Designing a nanobody against a bacterial DUF86 domain-containing protein

A leucine sits among charged and polar neighbours on a helical face of the target, a bacterial DUF86 domain-containing protein. The binder is a nanobody, numbered sequentially along its chain. Every structure here is computed, and every effect comes from a model's assessment of the interface rather than a measurement.

Target sequence: MLDKERIQERLKTILRERSLLTDFVGISFEEFNNDKNIHEYYGTLHHLQIALQAVLDISQHITSQLLLGRYKKNREVFPLLAKKKIITKEISNKMEKAIGARNIFVHQYEDVDPKEIYNIIQNNLSDFDEFVSQIDKFLQRSS

Starting nanobody: QVQLQESGGGLVQPGGSLRLSCAASGTSSSLLAMGWYRQAPGKERELVASIVLSNDINYAESVEGRFTISRDNVKNTLYLQMNSLKPEDTAMYYCRDEATKSWGQGTQVTVSS

Here is the predicted structure of the unmutated complex.
């Protein structure tokens, strides 16, 4: 049985965390990567980690409760959702890639390339919005 | 990246009603987290109403019971129905996409005899 209330709370978490990254849209990479801004930089990693974890938690919950299939790696949950048309293949591919990169944020903190984080912030925040939209629409269709 | 345009403001007598619209365009979201704000001259901008996802709606105490926020996802438009208007509701009204922190240009509401 889907826990729709918990899914909705995680959707709100995604929107909140990605909105906090909006403050960094449009700044130069030199400013983003400036040592005087190191606390803000670590904040952006934290916000990305929370948003991606919420994406994964939602996806794993739906897959488990609806018996959509088995997977070994966390990122493999997204093709299962796409096969059932809960999310589009486009969003599935984007989230698969993002979750694959997430492990670096958690375990290899010092190996994170600031340019990759900068690129995600400048170009990929809307992927979170689209995931949220597609899950929200799915919940509205499910009774 | 989302572009927001308010309309529907104007001059109205106390006790009257207005309906504000906020049209979203560009690479817009589906209006997942939206707010209406207002700013009177010389005062700070304040939240009036918010809507998040399908059913998380909040109002400022000063407007609760009189104002209603709603959203039409087909038209990509946010609304604010304002009833029982008072002179203290006079302000420039702005819509905001809370995810992208984008603002509209504002629409003036003036409540005066």
């Amino acid at each position: 049985m889907l826990d729709k209330e918990r899914i909705q709370e995680r959707l709100k978490t995604i929107l909140r965390e990605r909105s906090l990254l909006t403050d960094f849209v449009g700044i130069s990479f030199e400013e983003f990567n400036n040592d005087k801004n190191i606390h803000e930089y670590y904040g952006t990693l934290h916000h990305l980690q929370i948003a991606l974890q919420a994406v994964l938690d939602i996806s794993q919950h739906i897959t488990s409760q609806l018996l959509l299939g088995r997977y070994k790696k966390n990122r493999e949950v997204f093709p299962l959702l796409a096969k059932k048309k809960i999310i589009t293949k486009e969003i599935s591919n984007k989230m698969e890639k993002a979750i694959g990169a997430r492990n670096i944020f958690v375990h290899q903190y010092e190996d994170v390339d600031p340019k990759e984080i900068y690129n995600i912030i400048q170009n990929n925040l809307s992927d979170f919005d689209e995931f949220v939209s597609q899950i929200d629409k799915f919940l509205q269709r499910s009774s | 990246q989302v572009q927001l345009q308010e309309s529907g403001g104007g001059l109205v007598q106390p006790g009257g009603s207005l309906r504000l619209s906020c049209a979203a365009s560009g690479t817009s979201s589906s209006l997942l987290a939206m707010g209406w704000y207002r700013q009177a001259p010389g005062k700070e901008r304040e939240l009036v109403a918010s809507i998040v996802l399908s059913n998380d709606i909040n109002y400022a105490e000063s407007v609760e019971g009189r104002f209603t926020i709603s959203r039409d996802n087909v038209k990509n438009t946010l609304y604010l129905q304002m009833n029982s208007l008072k002179p203290e509701d006079t302000a420039m009204y702005y819509c905001r996409d809370e995810a992208t922190k984008s603002w509209g240009q504002g629409t003036q509401v003036t409540v005066s005899s």

That leucine is the target's Leu15. Each mutant is built on the current lead, initially the starting nanobody, and compared with it. Substituted residues always belong to the binder, and their contact partners to the target.

The first mutant is p.Ser54Gln, in CDR2. Ser54 hydrogen-bonds to Asp136 and Gln140 and rests against the latter. Is this predicted to improve on the current lead?

Result: No, it is on par. Gln54 keeps both interactions with Gln140 but drops the bond to Asp136, which therefore seems dispensable. The lead is unchanged.

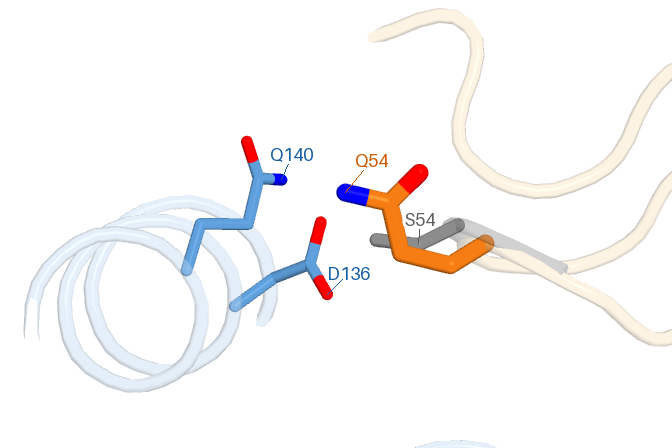
The p.Ser54Gln substitution beside Asp136 and Gln140, with the old side chain gray, the new one orange and target residues blue. Here and below, any dashes link polar atoms that lie close in one sampled model; a bond that most other predictions lack is treated as absent in the text.

Next, p.Leu32Asp in CDR1 comes with p.Lys101Glu in CDR3. Leu32 lies against Leu15, Asp129, Val132 and Ser133, while Lys101 touches Thr22 and forms a salt bridge with Asp23. Does the pair strengthen predicted binding?

Result: No, it is far worse, and the model finds no reliable pose. Each new carboxylate would face a target aspartate, so repulsion is plausible, but the two effects cannot be separated.

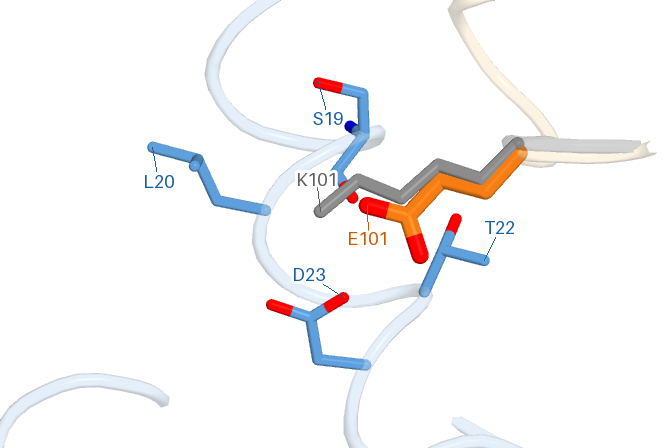
The p.Lys101Glu substitution laid onto the earlier pose, near the target's Ser19, Thr22 and Asp23.

Consider p.Leu53Tyr in CDR2 with p.Ala99Thr in CDR3. Leu53 contacts Leu11, Lys12 and Asp136. Ala99 touches Arg18 and makes backbone hydrogen bonds to Arg18 and Thr22. Is this a predicted upgrade or downgrade?

Result: A large downgrade, with no dependable placement of the binder. Both substitutions add bulk and a hydroxyl, and either might be responsible.

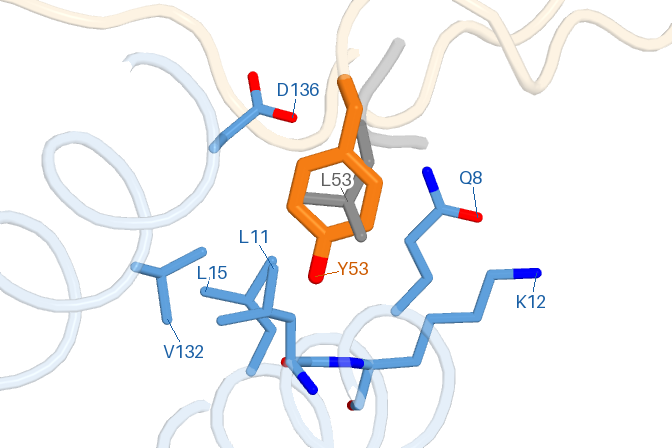
The p.Leu53Tyr substitution among the target's Leu11, Lys12, Leu15 and Asp136.

Now p.Leu32Trp replaces the leucine lying against Leu15, Asp129, Val132 and Ser133. Is it expected to help binding, hinder it, or neither?

Result: It hinders. Trp32 only grazes Asp129, and the binder's Ser54 loses its bond to Gln140 while gaining a backbone bond to Asp136. The indole appears too large for the space leucine fills.

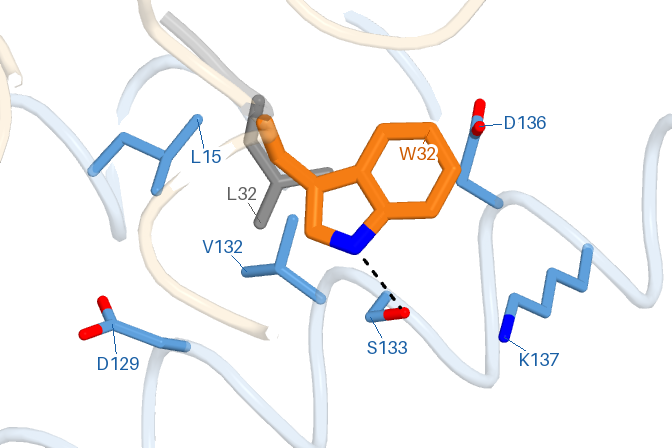
The p.Leu32Trp substitution beside the target's Leu15, Asp129, Val132 and Ser133.

With p.Ser54Thr, the serine bonded to Asp136 and Gln140 gains a methyl group. Is the modelled binding an improvement?

Result: No, it is about level, and the lead stands. Thr54 keeps both hydrogen bonds but no longer nestles against Gln140, and the binder's Leu53 loses touch with Lys12. Position 54 seems tolerant of neutral polar side chains.

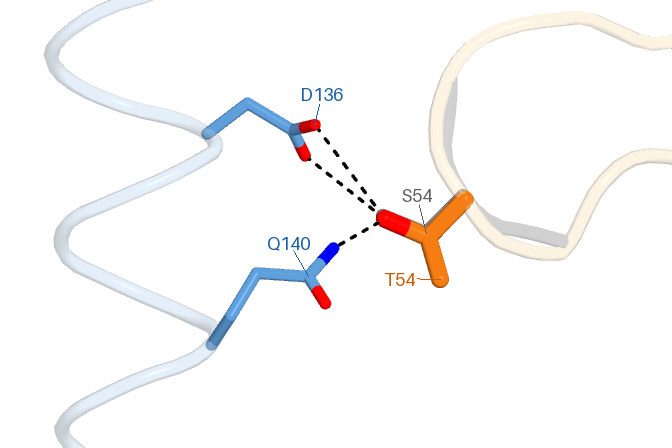
The p.Ser54Thr substitution beside the target's Asp136 and Gln140.

Take p.Leu53Asp, at the leucine touching Leu11, Lys12 and Asp136. Does it make the binder bind better in the model?

Result: No, it binds far worse, and no credible pose emerges. Aspartate probably sacrifices nonpolar contact with Leu11 while bringing a negative charge close to Asp136.

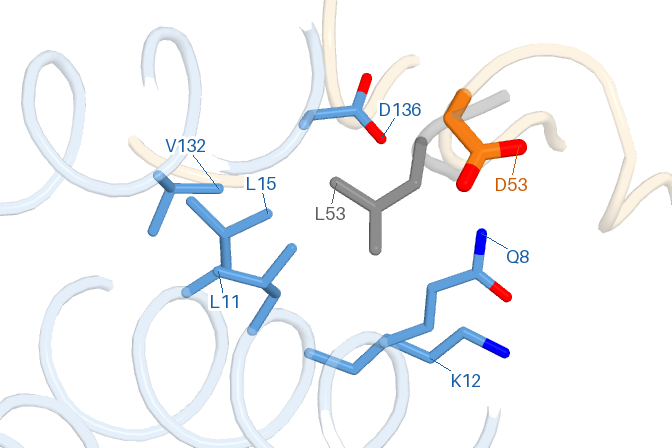
The p.Leu53Asp substitution laid onto the earlier pose, near the target's Leu11, Lys12 and Asp136.

Another mutant pairs p.Leu32Lys with p.Lys101His. Leu32 sits against Leu15, Asp129, Val132 and Ser133, and Lys101 meets Thr22 and Asp23. For predicted binding, is this an upgrade or a downgrade?

Result: A downgrade. Lys32 keeps Val132 and Ser133 and forms a salt bridge with Asp136, but leaves Leu15 and Asp129. His101 keeps Thr22 and loses the bridge to Asp23. The new ion pair apparently cannot repay these losses, though neither substitution is isolated.

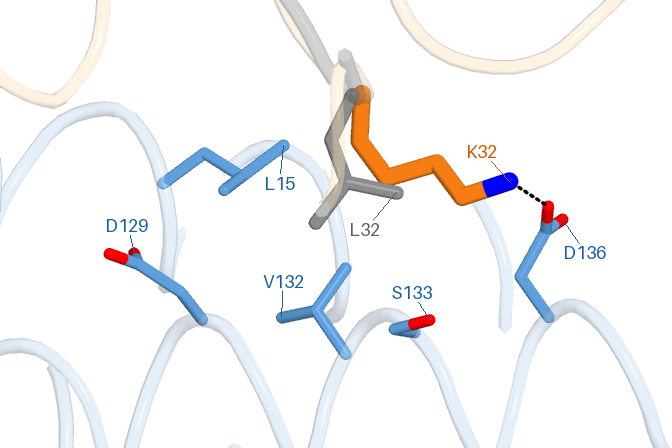
The p.Leu32Lys substitution near the target's Leu15, Val132, Ser133 and Asp136.

In CDR2, p.Val52Thr swaps a methyl for a hydroxyl on a residue that only brushes Lys12. Is the predicted verdict a help, a hindrance, or neither?

Result: A major hindrance, leaving the pose unresolved. So faint a contact does not explain this. Valine may instead support the shape of the loop.

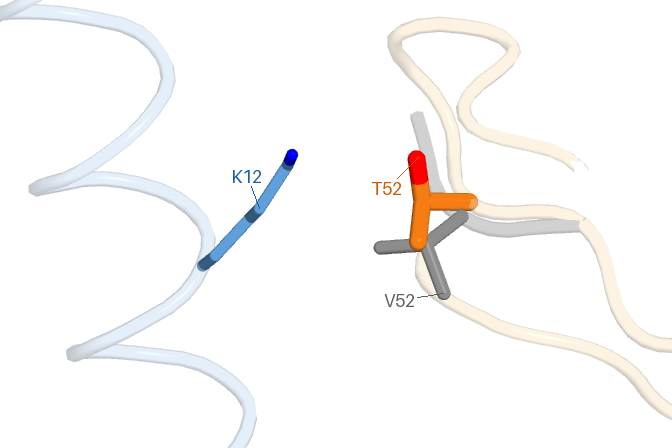
The p.Val52Thr substitution laid onto the earlier pose, beside the target's Lys12.

The substitution p.Ala99Val enlarges the alanine that touches Arg18 and bonds through its backbone to Arg18 and Thr22. Is it a predicted improvement?

Result: Yes, and it becomes the current lead. Val99 gives up the hydrogen bond to Arg18 but still leans on that residue, keeps the bond to Thr22 and reaches Leu15. A compact nonpolar branch probably fills spare room here.

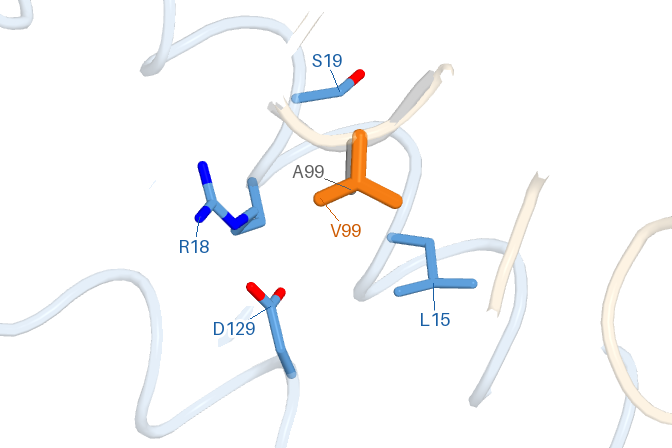
The p.Ala99Val substitution near the target's Leu15, Arg18 and Ser19.

On this lead, p.Val52Ile accompanies p.Leu53Tyr. Val52 now rests on Lys12, and Leu53 on Leu11, Lys12, Leu15 and Asp136. Does computed binding go up?

Result: No, it falls sharply. Tyr53 keeps those partners and hydrogen-bonds to the Lys12 backbone, but Ile52 has no lasting contact. The binder's Ser54 parts from Gln140, and its Val99 from Leu15. The combined bulk may shift the binder, with neither substitution's share known.

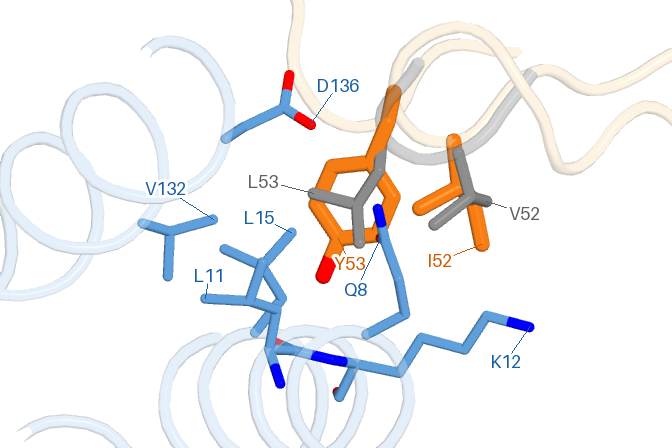
The p.Val52Ile and p.Leu53Tyr substitutions near the target's Leu11, Lys12, Leu15 and Asp136.

In CDR1, p.Ala33Trp replaces an alanine that scarcely reaches Leu15. Does the model see an upgrade or a downgrade?

Result: An upgrade, and this mutant takes over as the current lead. Trp33 settles against Leu15, its broad ring probably covering nonpolar surface that alanine leaves open.

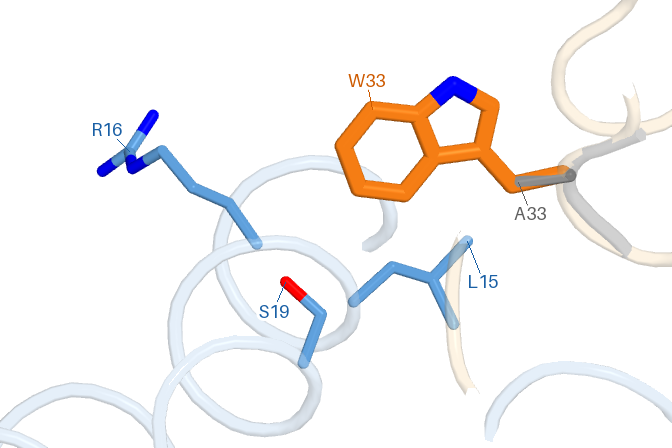
The p.Ala33Trp substitution beside the target's Leu15, Arg16 and Ser19.

Next, p.Val52Glu puts a charge on the residue resting against Lys12. Is that predicted to help, hinder, or do neither?

Result: It hinders, although Glu52 forms a salt bridge with Arg16. The binder's Trp33 moves from Leu15 to Arg16, its Leu53 picks up Val132, and its Ser54 trades Asp136 and Gln140 for Gln8. The interface seems to rearrange at the expense of the packing on Leu15.

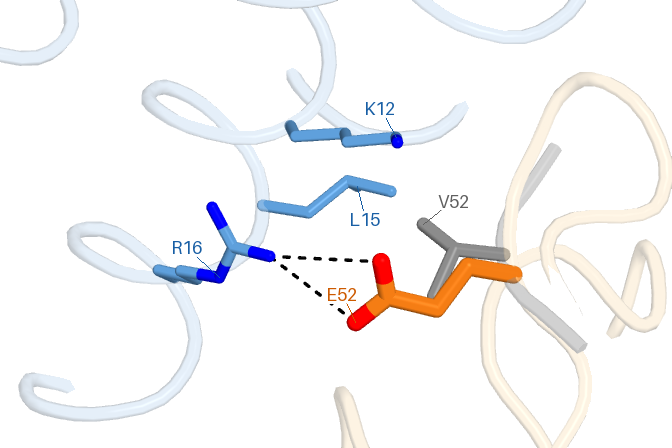
The p.Val52Glu substitution near the target's Lys12, Leu15 and Arg16.

With p.Trp33Tyr, a smaller aromatic replaces the tryptophan lying on Leu15. Is this expected to improve on the current lead?

Result: No, it is a step backward. Tyr33 only skims Leu15, much as alanine does, which suggests that the contact needs the breadth of the indole.

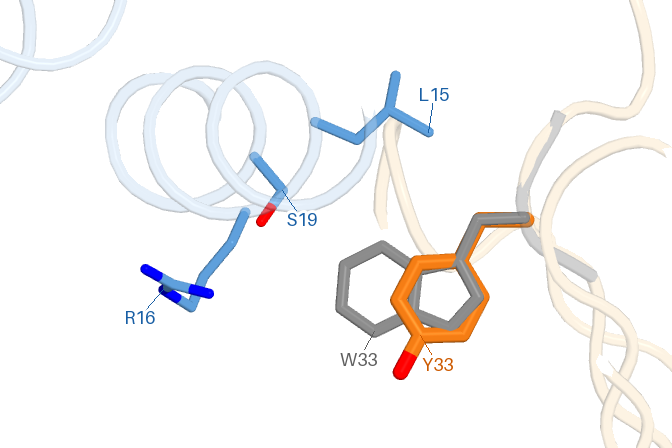
The p.Trp33Tyr substitution beside the target's Leu15, Arg16 and Ser19.

Consider p.Val99Met, where valine touches Leu15 and Arg18 and makes a backbone bond to Thr22. Does it raise predicted binding?

Result: No, binding drops. Met99 keeps all of these and adds Asp129, so lost contacts are not the explanation. A long, flexible chain may simply fit less well than a compact one.

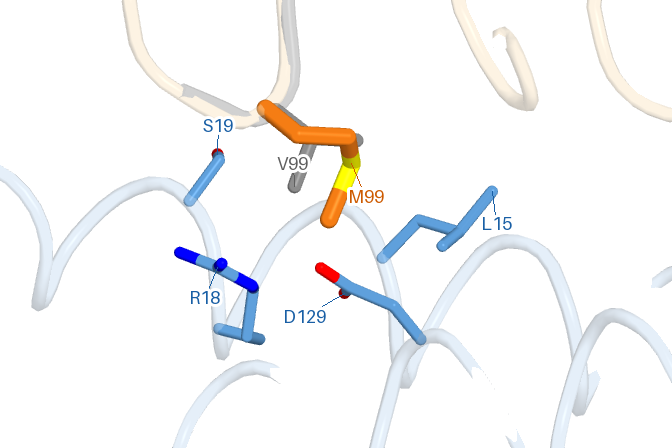
The p.Val99Met substitution near the target's Leu15, Arg18 and Asp129.

The mutant p.Leu53Phe alters the leucine that in this lead contacts Leu11, Leu15 and Asp136. Is it a modelled upgrade or downgrade?

Result: A downgrade. Phe53 adds Lys12 and Val132, but the binder's Ser54 loses its hold on both Asp136 and Gln140. The ring may push the loop out of place, consistent with the poor showing of both Tyr53 mutants.

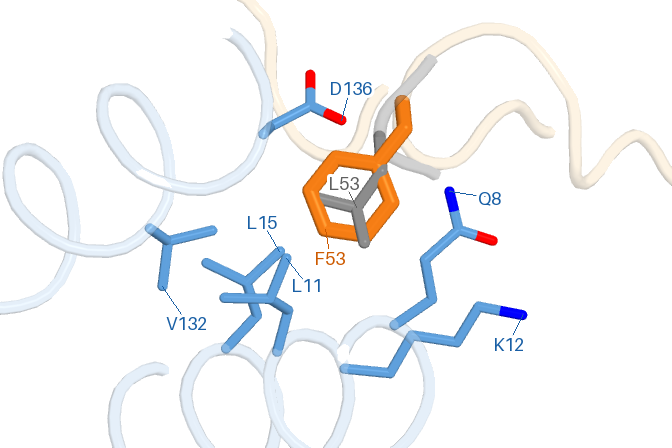
The p.Leu53Phe substitution among the target's Leu11, Lys12, Leu15, Val132 and Asp136.

In CDR1, p.Ser29Ala comes with p.Ser30Gly. Neither serine has a persistent contact with the target. Does the prediction show a help, a hindrance, or neither?

Result: A help, and both substitutions join the current lead. Ala29 lies against Asp129 and Glu130 and makes backbone hydrogen bonds to Glu130 and Ser133. The binder's Ser28 also bonds to Glu130, while Gly30 stays out of contact. Its Ser54 no longer rests on Gln140, nor its Val99 on Leu15. The smaller residues may let the loop approach the helix, but neither can be credited alone.

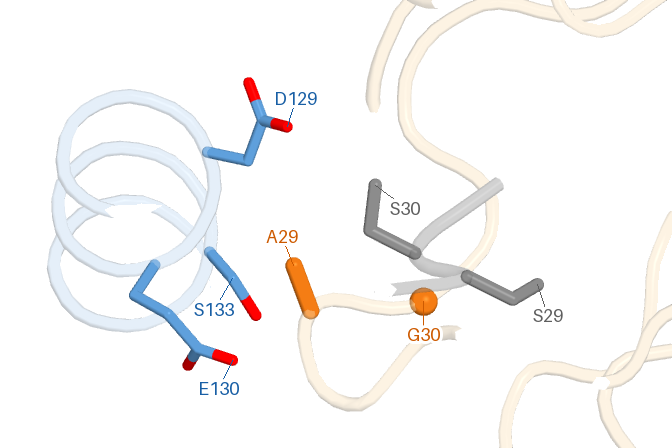
The p.Ser29Ala and p.Ser30Gly substitutions, with the old binder laid onto the new pose, near the target's Asp129, Glu130 and Ser133.

The best design overall carries p.Ser29Ala, p.Ser30Gly, p.Ala33Trp and p.Ala99Val. It is predicted to bind far better than the starting nanobody, and its interface is modelled with confidence.

Final nanobody: QVQLQESGGGLVQPGGSLRLSCAASGTSAGLLWMGWYRQAPGKERELVASIVLSNDINYAESVEGRFTISRDNVKNTLYLQMNSLKPEDTAMYYCRDEVTKSWGQGTQVTVSS

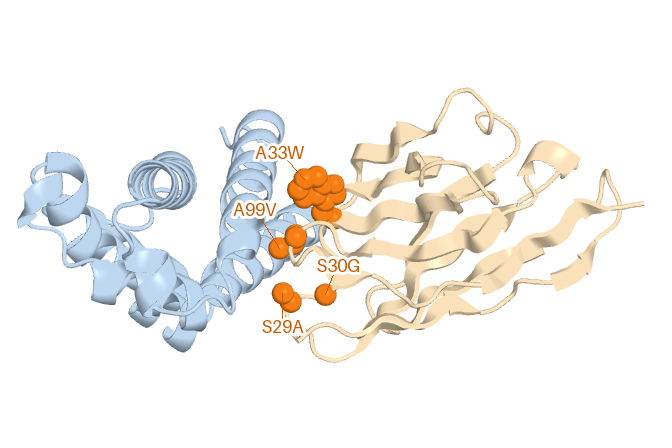
The whole final complex, with the target pale blue, the binder pale orange and the side chains that differ from the start as orange spheres.

The predictions favor a binder that surrounds the target's Leu15 with well-fitted nonpolar side chains: leucines at 32 and 53 and tryptophan at 33. They also favor valine at 52 beside Lys12 and at 99 against Arg18, and small residues at 29 and 30, where CDR1 meets Asp129, Glu130 and Ser133. The best design retains salt bridges from its Asp56 to the target's Lys12 and from its Lys101 to Asp23, though neither is tested alone. Position 54 accepts serine, threonine or glutamine.

The predictions argue against large aromatics at 32 and 53, tyrosine in place of Trp33, methionine at 99, and polar or charged replacements at 52 and 53. On this target they favor fit over added contacts, since a new salt bridge or a longer reach can still accompany weaker modelled binding.